Q: Binding a largely helical surface that mixes aromatic, aliphatic and charged side chains means covering greasy groups without stranding charges away from water. That is the problem posed by this antitermination protein from Burkholderiales.

The target sequence, possibly a single domain: MARIEWVRQRLENWARWTTQRSEGALGYPKQSAFARLAGRGRRADTVIPIDSVDASLTDDAVQALRWERPHLYLTLVHIYVQGSDIKRTAVKLCKAESTIKAHLEQADQALAMWFRDRARLADEVRQRAAGGFTT

The starting minibinder, 80 residues long: SLSDEEVIEIVREGMERYREEYGDRWLLYWDDFLEDVVEALRKRGVKDPQPVKSLMIQLMNTSVSSEEEFLEKLRKRLRR

The predicted pose of the binder on its target:
Amino acid sequence: MARIEWVRQRLENWARWTTQRSEGALGYPKQSAFARLAGRGRRADTVIPIDSVDASLTDDAVQALRWERPHLYLTLVHIYVQGSDIKRTAVKLCKAESTIKAHLEQADQALAMWFRDRARLADEVRQRAAGGFTT
Amino acid sequence: SLSDEEVIEIVREGMERYREEYGDRWLLYWDDFLEDVVEALRKRGVKDPQPVKSLMIQLMNTSVSSEEEFLEKLRKRLRR
């Protein structure tokens, strides 16, 4: 199954936002953790605007994976937030590379479904409000 | 020399510390947490903490609904 490009773009935006947030938290994280996360997410030769509203929404979708499918969650964190590749991620998570590829595809589908379900609910509320004036 | 329950308490204390410091997003720092647990085990005299680290990684391949369920599954795996 192929990767989903619009999901990838939202995840990249989410990763930039996540890295930025860890630098600006009220309390500083443990210094070694903070320095590693902040360093990986910052590139001096790249200026990409962050859509914070979309990043916050994408964060909700990713957090929904956290407990029921933590293997998908950790794969996304390694690939997008840490900037790892499939080979290194496979070593860190003790999986075959083909398994990491499959987990990325599964995560894309899960996030796409989450976004589509949210959009469908929003459309239903709008349609009910627009066409539902009755007494 | 460490009992299974002492290992579990090291892991629990680490999770509590990470939750307090990083909030509900603490799993972003999973790799750092694993290394902190490994180091805590070494400081307590565990000569090879890698099997505990491996079990923790394997548990995250399952459906784990809470920190409490993670610890219970880890306890069951340690009884071997």

Where do they meet?

A: Mainly along the binder's second and third helices and neighbouring loops. All structures and outcomes here are computed, and none has been measured.

Q: The first design makes Y22K, Y29N and S66G in the binder. Y22 in helix 1 has no steady target contact, Y29 in helix 2 grazes target S22 and A33, and loop residue S66 grazes target W67. Any binding penalty?

A: Yes, a large predicted penalty, with no reliable bound arrangement. Losing both tyrosines may weaken the binder's own packing, though the edits can't be separated.

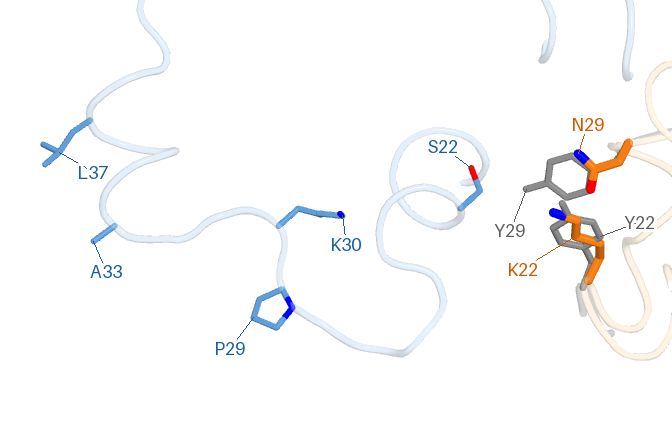
Y29N and Y22K near target S22, P29, K30, A33 and L37, with old side chains gray, new ones orange and target residues blue. Throughout, dashed lines are the polar contacts of just the one model drawn; the description keeps to bonds found in a majority of the models.

Q: The start remains the current lead. Does Y18I, at a helix 1 position lacking steady target contact, tighten or loosen the modelled complex?

A: It loosens it greatly, leaving the binder's placement uncertain. Interface contacts don't explain this; perhaps the ring supports the fold.

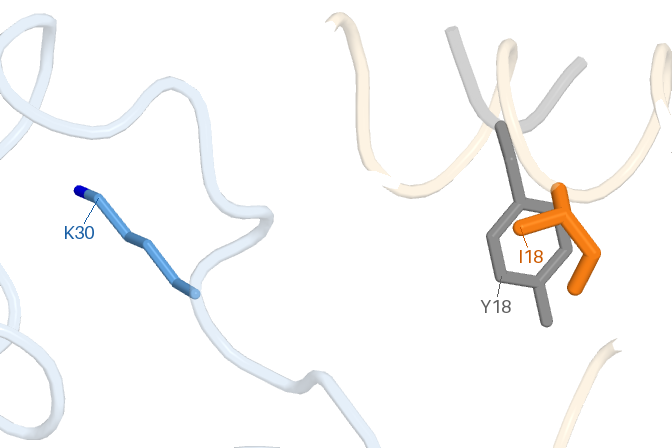
Y18I with target K30.

Q: In helix 2, W30 rests on target L74, while loop residue V64 lies against target W67 and hydrogen-bonds to it, backbone to backbone. Would W30H with V64M lose grip?

A: No, predicted grip stays about the same, and neither edit is kept. H30 touches target L74 and V77 and hydrogen-bonds to H78, while M64 preserves valine's contacts. The binder shifts, gaining contacts such as its Y29 against target F34, but its D31 and M60 lose hydrogen bonds to target H78 and H71, respectively. Gains and losses may cancel.

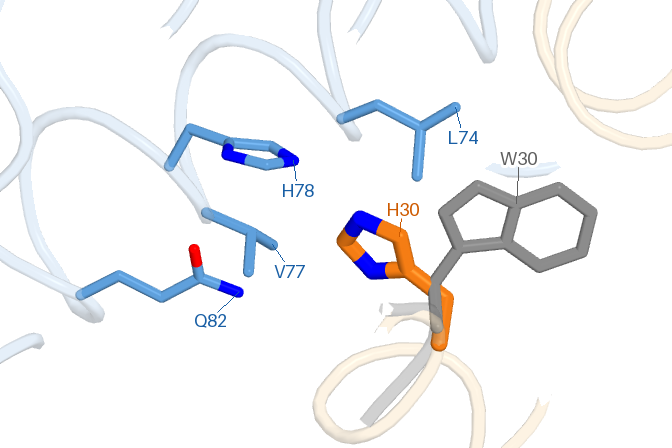
W30H among target L74, V77, H78 and Q82.

Q: L59 in helix 3 makes no lasting target contact. How would you describe the impact of L59I?

A: Positive, by prediction, and this becomes the current lead. I59 makes no lasting contact either, so its branched shape may help indirectly, through packing within the binder.

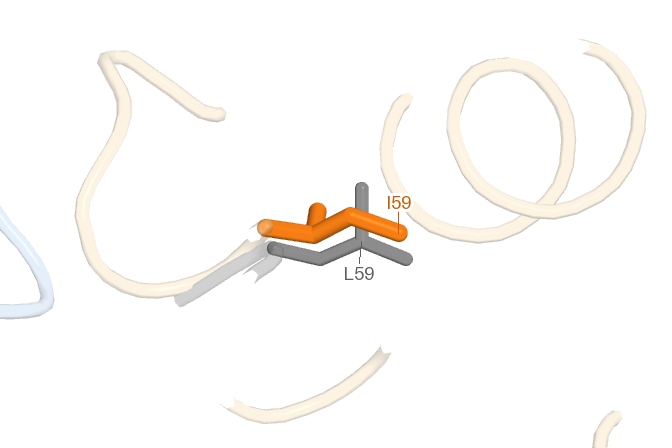
L59I, with no target residue close enough to draw.

Q: Imagine adding E21D, D24N and L28V. E21 in helix 1 has no steady target partner, loop residue D24 brushes target Q63 and R66, and L28 in helix 2 meets target V77. How would affinity compare?

A: Predicted affinity is much lower. D21 brushes target K30, N24 makes a backbone hydrogen bond to target R66, and V28 still meets V77. Those contacts don't explain the drop, though aspartate and valine both favor helices less than the residues they replace.

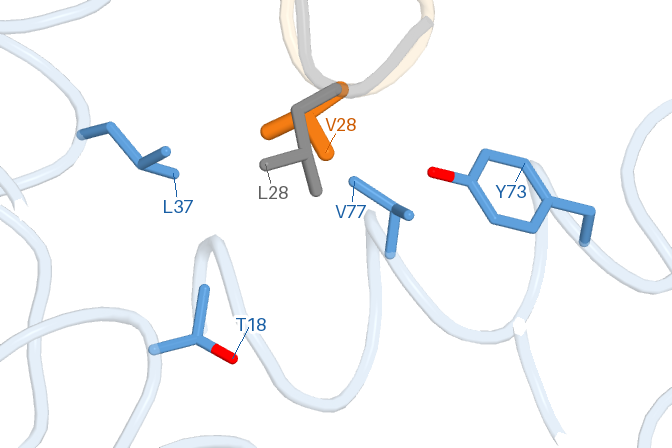
L28V near target T18, L37, Y73 and V77.

Q: Suppose D32N and I57D go in. D32 in helix 2 has no steady contact in the current lead, and I57 in helix 3 nestles against target L93 and C94. What happens to binding?

A: Predicted binding falls sharply, and no convincing complex forms. A charge against that nonpolar patch is a plausible cause, though D32N may contribute.

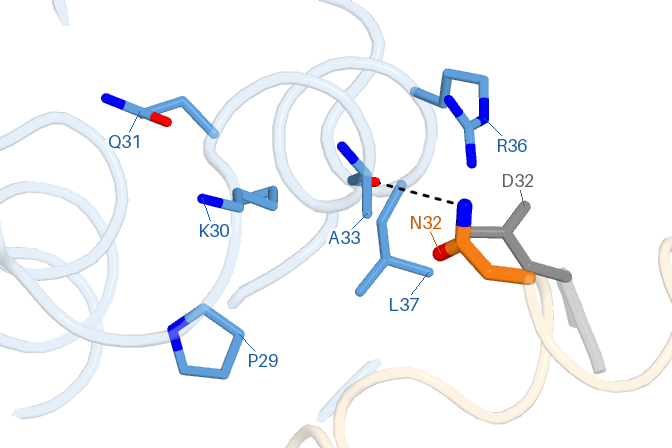
D32N near target P29, K30, Q31, A33, R36 and L37.

Q: Also in helix 3, M60 contacts target W67, P70 and L74 and shares a backbone hydrogen bond with H71. Any penalty from M60K together with I57N?

A: Yes, a heavy one in the model, with no dependable docking. Both edits put polar groups where nonpolar ones sat, probably making burial costly.

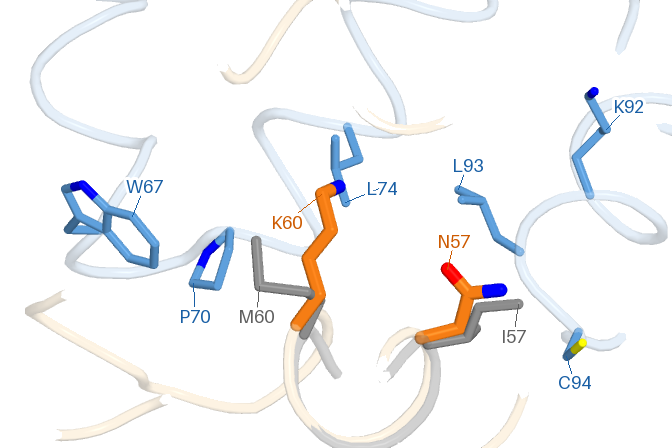
M60K and I57N laid onto the earlier design's pose, with target W67, P70, L74, K92, L93 and C94.

Q: V37 in helix 2 has no steady target contact. Does V37I tighten or loosen the complex?

A: Neither; the modelled complex is about as good, so the edit is dropped. I37 also lacks a target partner, and the binder seems to accommodate the extra carbon.

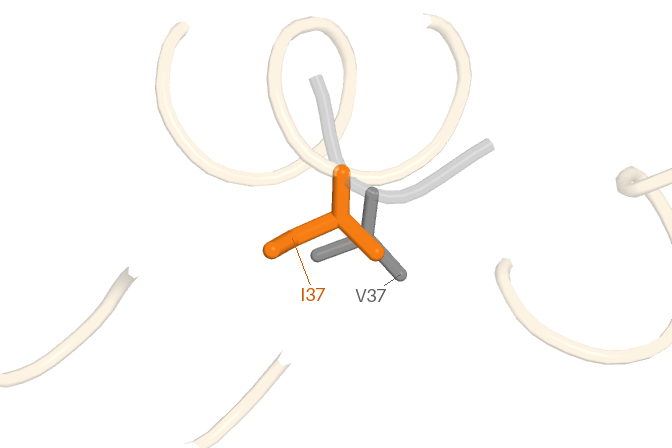
V37I, with no target residue within drawing range.

Q: L27 in helix 2 sits against target R66, W67 and Y73. Would a design with L27F, D32P and I57A lose grip?

A: Yes, predicted grip loosens severely, with no clear binding position. Phenylalanine could crowd its site, proline could disrupt helix 2, and alanine could leave target L93 and C94 uncovered.

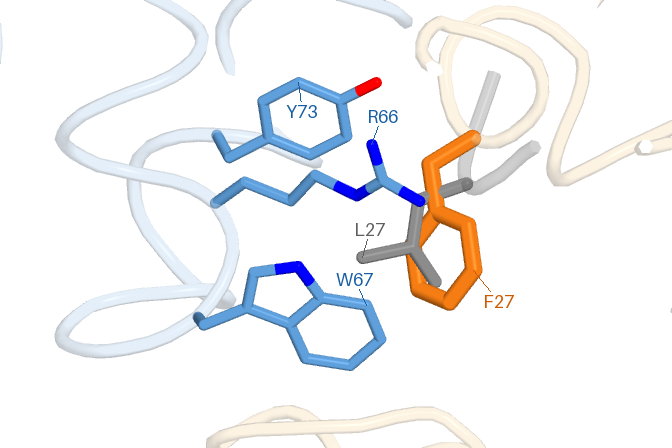
L27F beside target R66, W67 and Y73.

Q: Loop residue S65 shares a backbone hydrogen bond with target W67, and the binder's E67 in helix 4 leans on that tryptophan. What is the impact of I57V, S65I and E67Y?

A: Strongly negative in the prediction, which finds no trustworthy arrangement. Valine trims only one carbon from I57, so the bulkier residues near target W67 may matter as much.

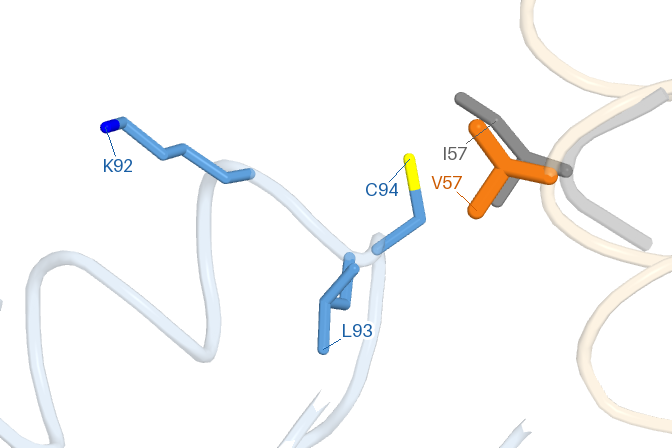
I57V beside target K92, L93 and C94.

Q: Imagine D24T, I57S and S66Q, changing two lightly touching loop residues and the partner of target L93 and C94. How would affinity compare with the current lead?

A: It is expected to be far lower, and the placement is unresolved. Every design replacing I57 has fared badly, suggesting that its nonpolar bulk matters, but none changes it alone.

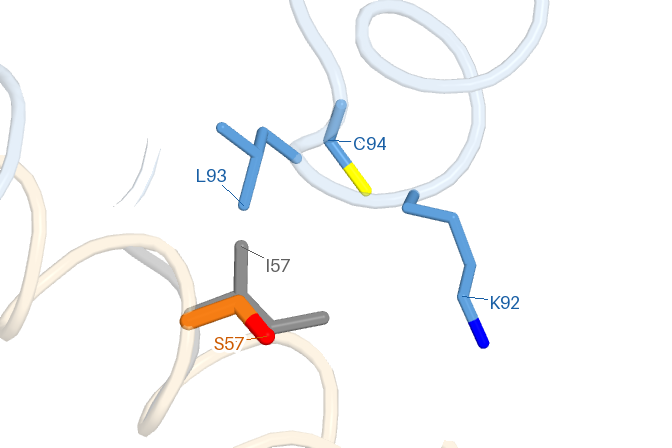
I57S laid onto the earlier design's pose, beside target K92, L93 and C94.

Q: D31 in helix 2 hydrogen-bonds to target H78 and forms a salt bridge with K92, while the binder's loop residue T62 skims target P70. What happens with D31T and T62I?

A: Computed binding decreases greatly, without a well-defined complex. Neutral threonine cannot keep the salt bridge, a likely cost, although T62I may share the blame.

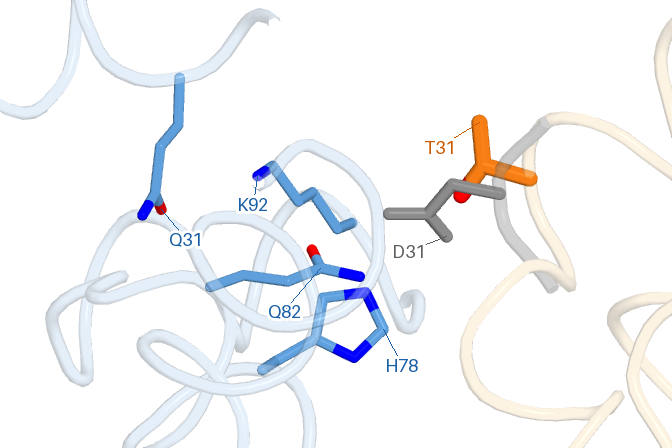
D31T near target Q31, H78, Q82 and K92.

Q: The current lead still carries only L59I. G14 in helix 1 lacks steady target contact, and S65 has its backbone bond to target W67. Any penalty from G14V with S65K?

A: None; it's a predicted bonus, and both are kept. K65 rests against target E68 in place of that bond, while V14 gains no target partner. Lysine may suit the acidic neighbour, or replacing flexible glycine may steady helix 1.

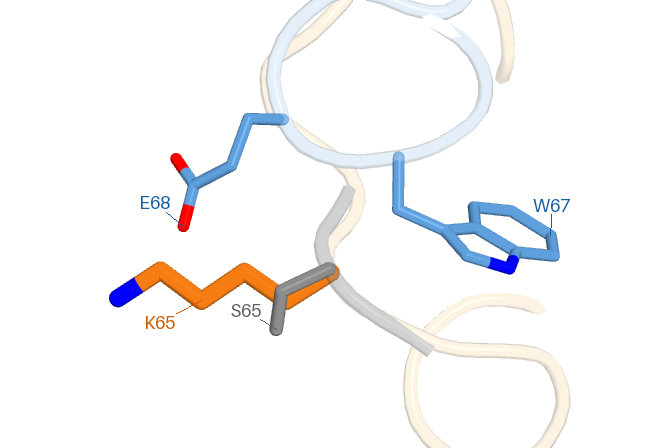
S65K with target W67 and E68.

Q: Now T62 skims target E68, P70 and H71, S66 grazes target W67, and K76 in helix 4 has no steady contact. Do T62N, S66G and K76E tighten or loosen the modelled complex?

A: They tighten it, and all join the current lead. N62 only skims target P70, G66 grazes W67, and E76 has no target partner. Elsewhere, binder W26 gains packing against target W67, D31 against target H78, and N61 gains a backbone hydrogen bond to target H71. Hydrogen bonds from binder S63 and V64 to target E68 disappear, as does N61's packing against target K95. The loop may settle differently, but no single edit can be credited.

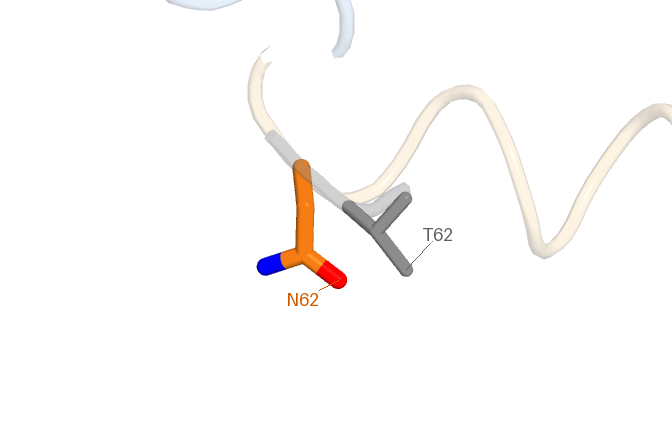
T62N, with no target residue near enough to show.

Q: Loop residue R25 forms a salt bridge with target D59 and touches Q63. Binder L27 still meets target R66, W67 and Y73, and D31 meets target H78 and K92. Would R25K, L27R and D31H cost grip?

A: Yes, a great deal by prediction, and no credible docking remains. Arginine brings charge beside target R66 and histidine removes the acid facing target K92; either could be responsible.

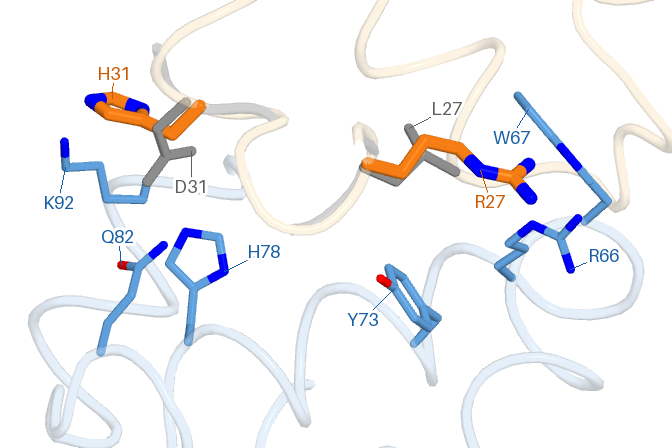
L27R and D31H laid onto the earlier design's pose, with target R66, W67, Y73, H78, Q82 and K92.

Q: How would you describe the impact of L27Y, at that same leucine, with G66M, where glycine grazes target W67?

A: Very negative in the model, which cannot place the binder reliably. Tyrosine, like phenylalanine and arginine, may be too large for leucine's site, though methionine could also restrict the loop.

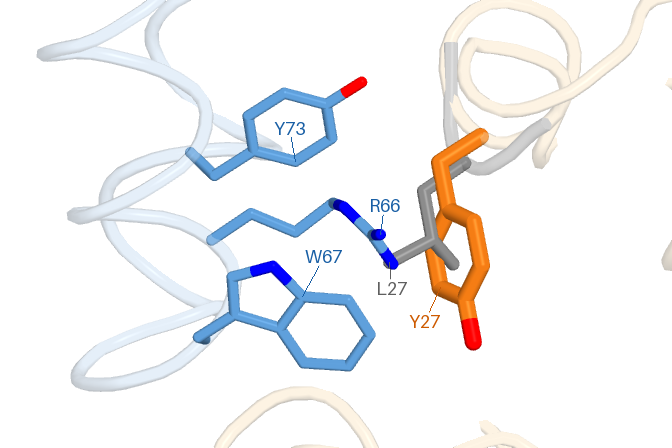
L27Y beside target R66, W67 and Y73.

Q: Imagine R25F, M60Y and E67Q. R25 pairs with target D59, M60 covers target W67, P70 and L74, and binder E67 leans on W67. How would affinity compare?

A: Predicted affinity is far below the current lead's, with no settled complex. Phenylalanine cannot form the salt bridge, and rigid tyrosine may fit poorly where flexible, nonpolar methionine sat.

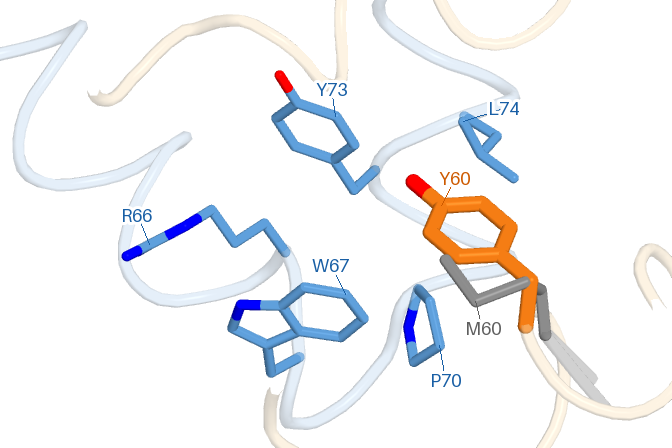
M60Y laid onto the earlier design's pose, among target R66, W67, P70, Y73 and L74.

Q: Which design is best overall?

A: The one carrying G14V, L59I, T62N, S65K, S66G and K76E. It is predicted to bind far better than the start, with a confidently modelled interface.

Its sequence: SLSDEEVIEIVREVMERYREEYGDRWLLYWDDFLEDVVEALRKRGVKDPQPVKSLMIQIMNNSVKGEEEFLEKLRERLRR

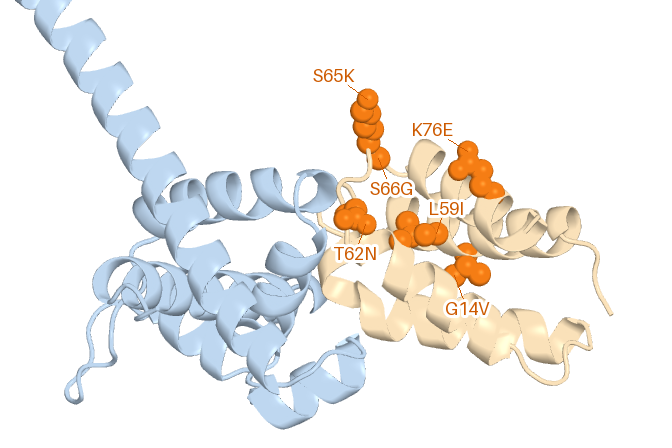
The final complex, with the target pale blue, the binder pale orange and side chains that differ from the start as orange spheres.

Q: What does this target want from a binder?

A: The predictions favor a nonpolar centre: leucine at 27 against target R66, W67 and Y73, methionine at 60 against target W67, P70 and L74, and isoleucine at 57 against target L93 and C94. Binder W26, V64 and E67 also surround target W67, while L28 covers target T18 and V77. Position 30, over target L74, tolerates histidine as well as tryptophan, at least alongside V64M.

Around that centre, they favor complementary charges, R25 for target D59 and D31 for target K92, plus backbone hydrogen bonds to target W67 and H71. They disfavor charged or aromatic replacements at 27 and 60, smaller or polar residues at 57, and losing the acid at 31, all inferred from combined edits. Y18 appears worth keeping despite lacking steady target contact. The predicted gains come from edits at the rim or away from the interface, with the central side chains left intact.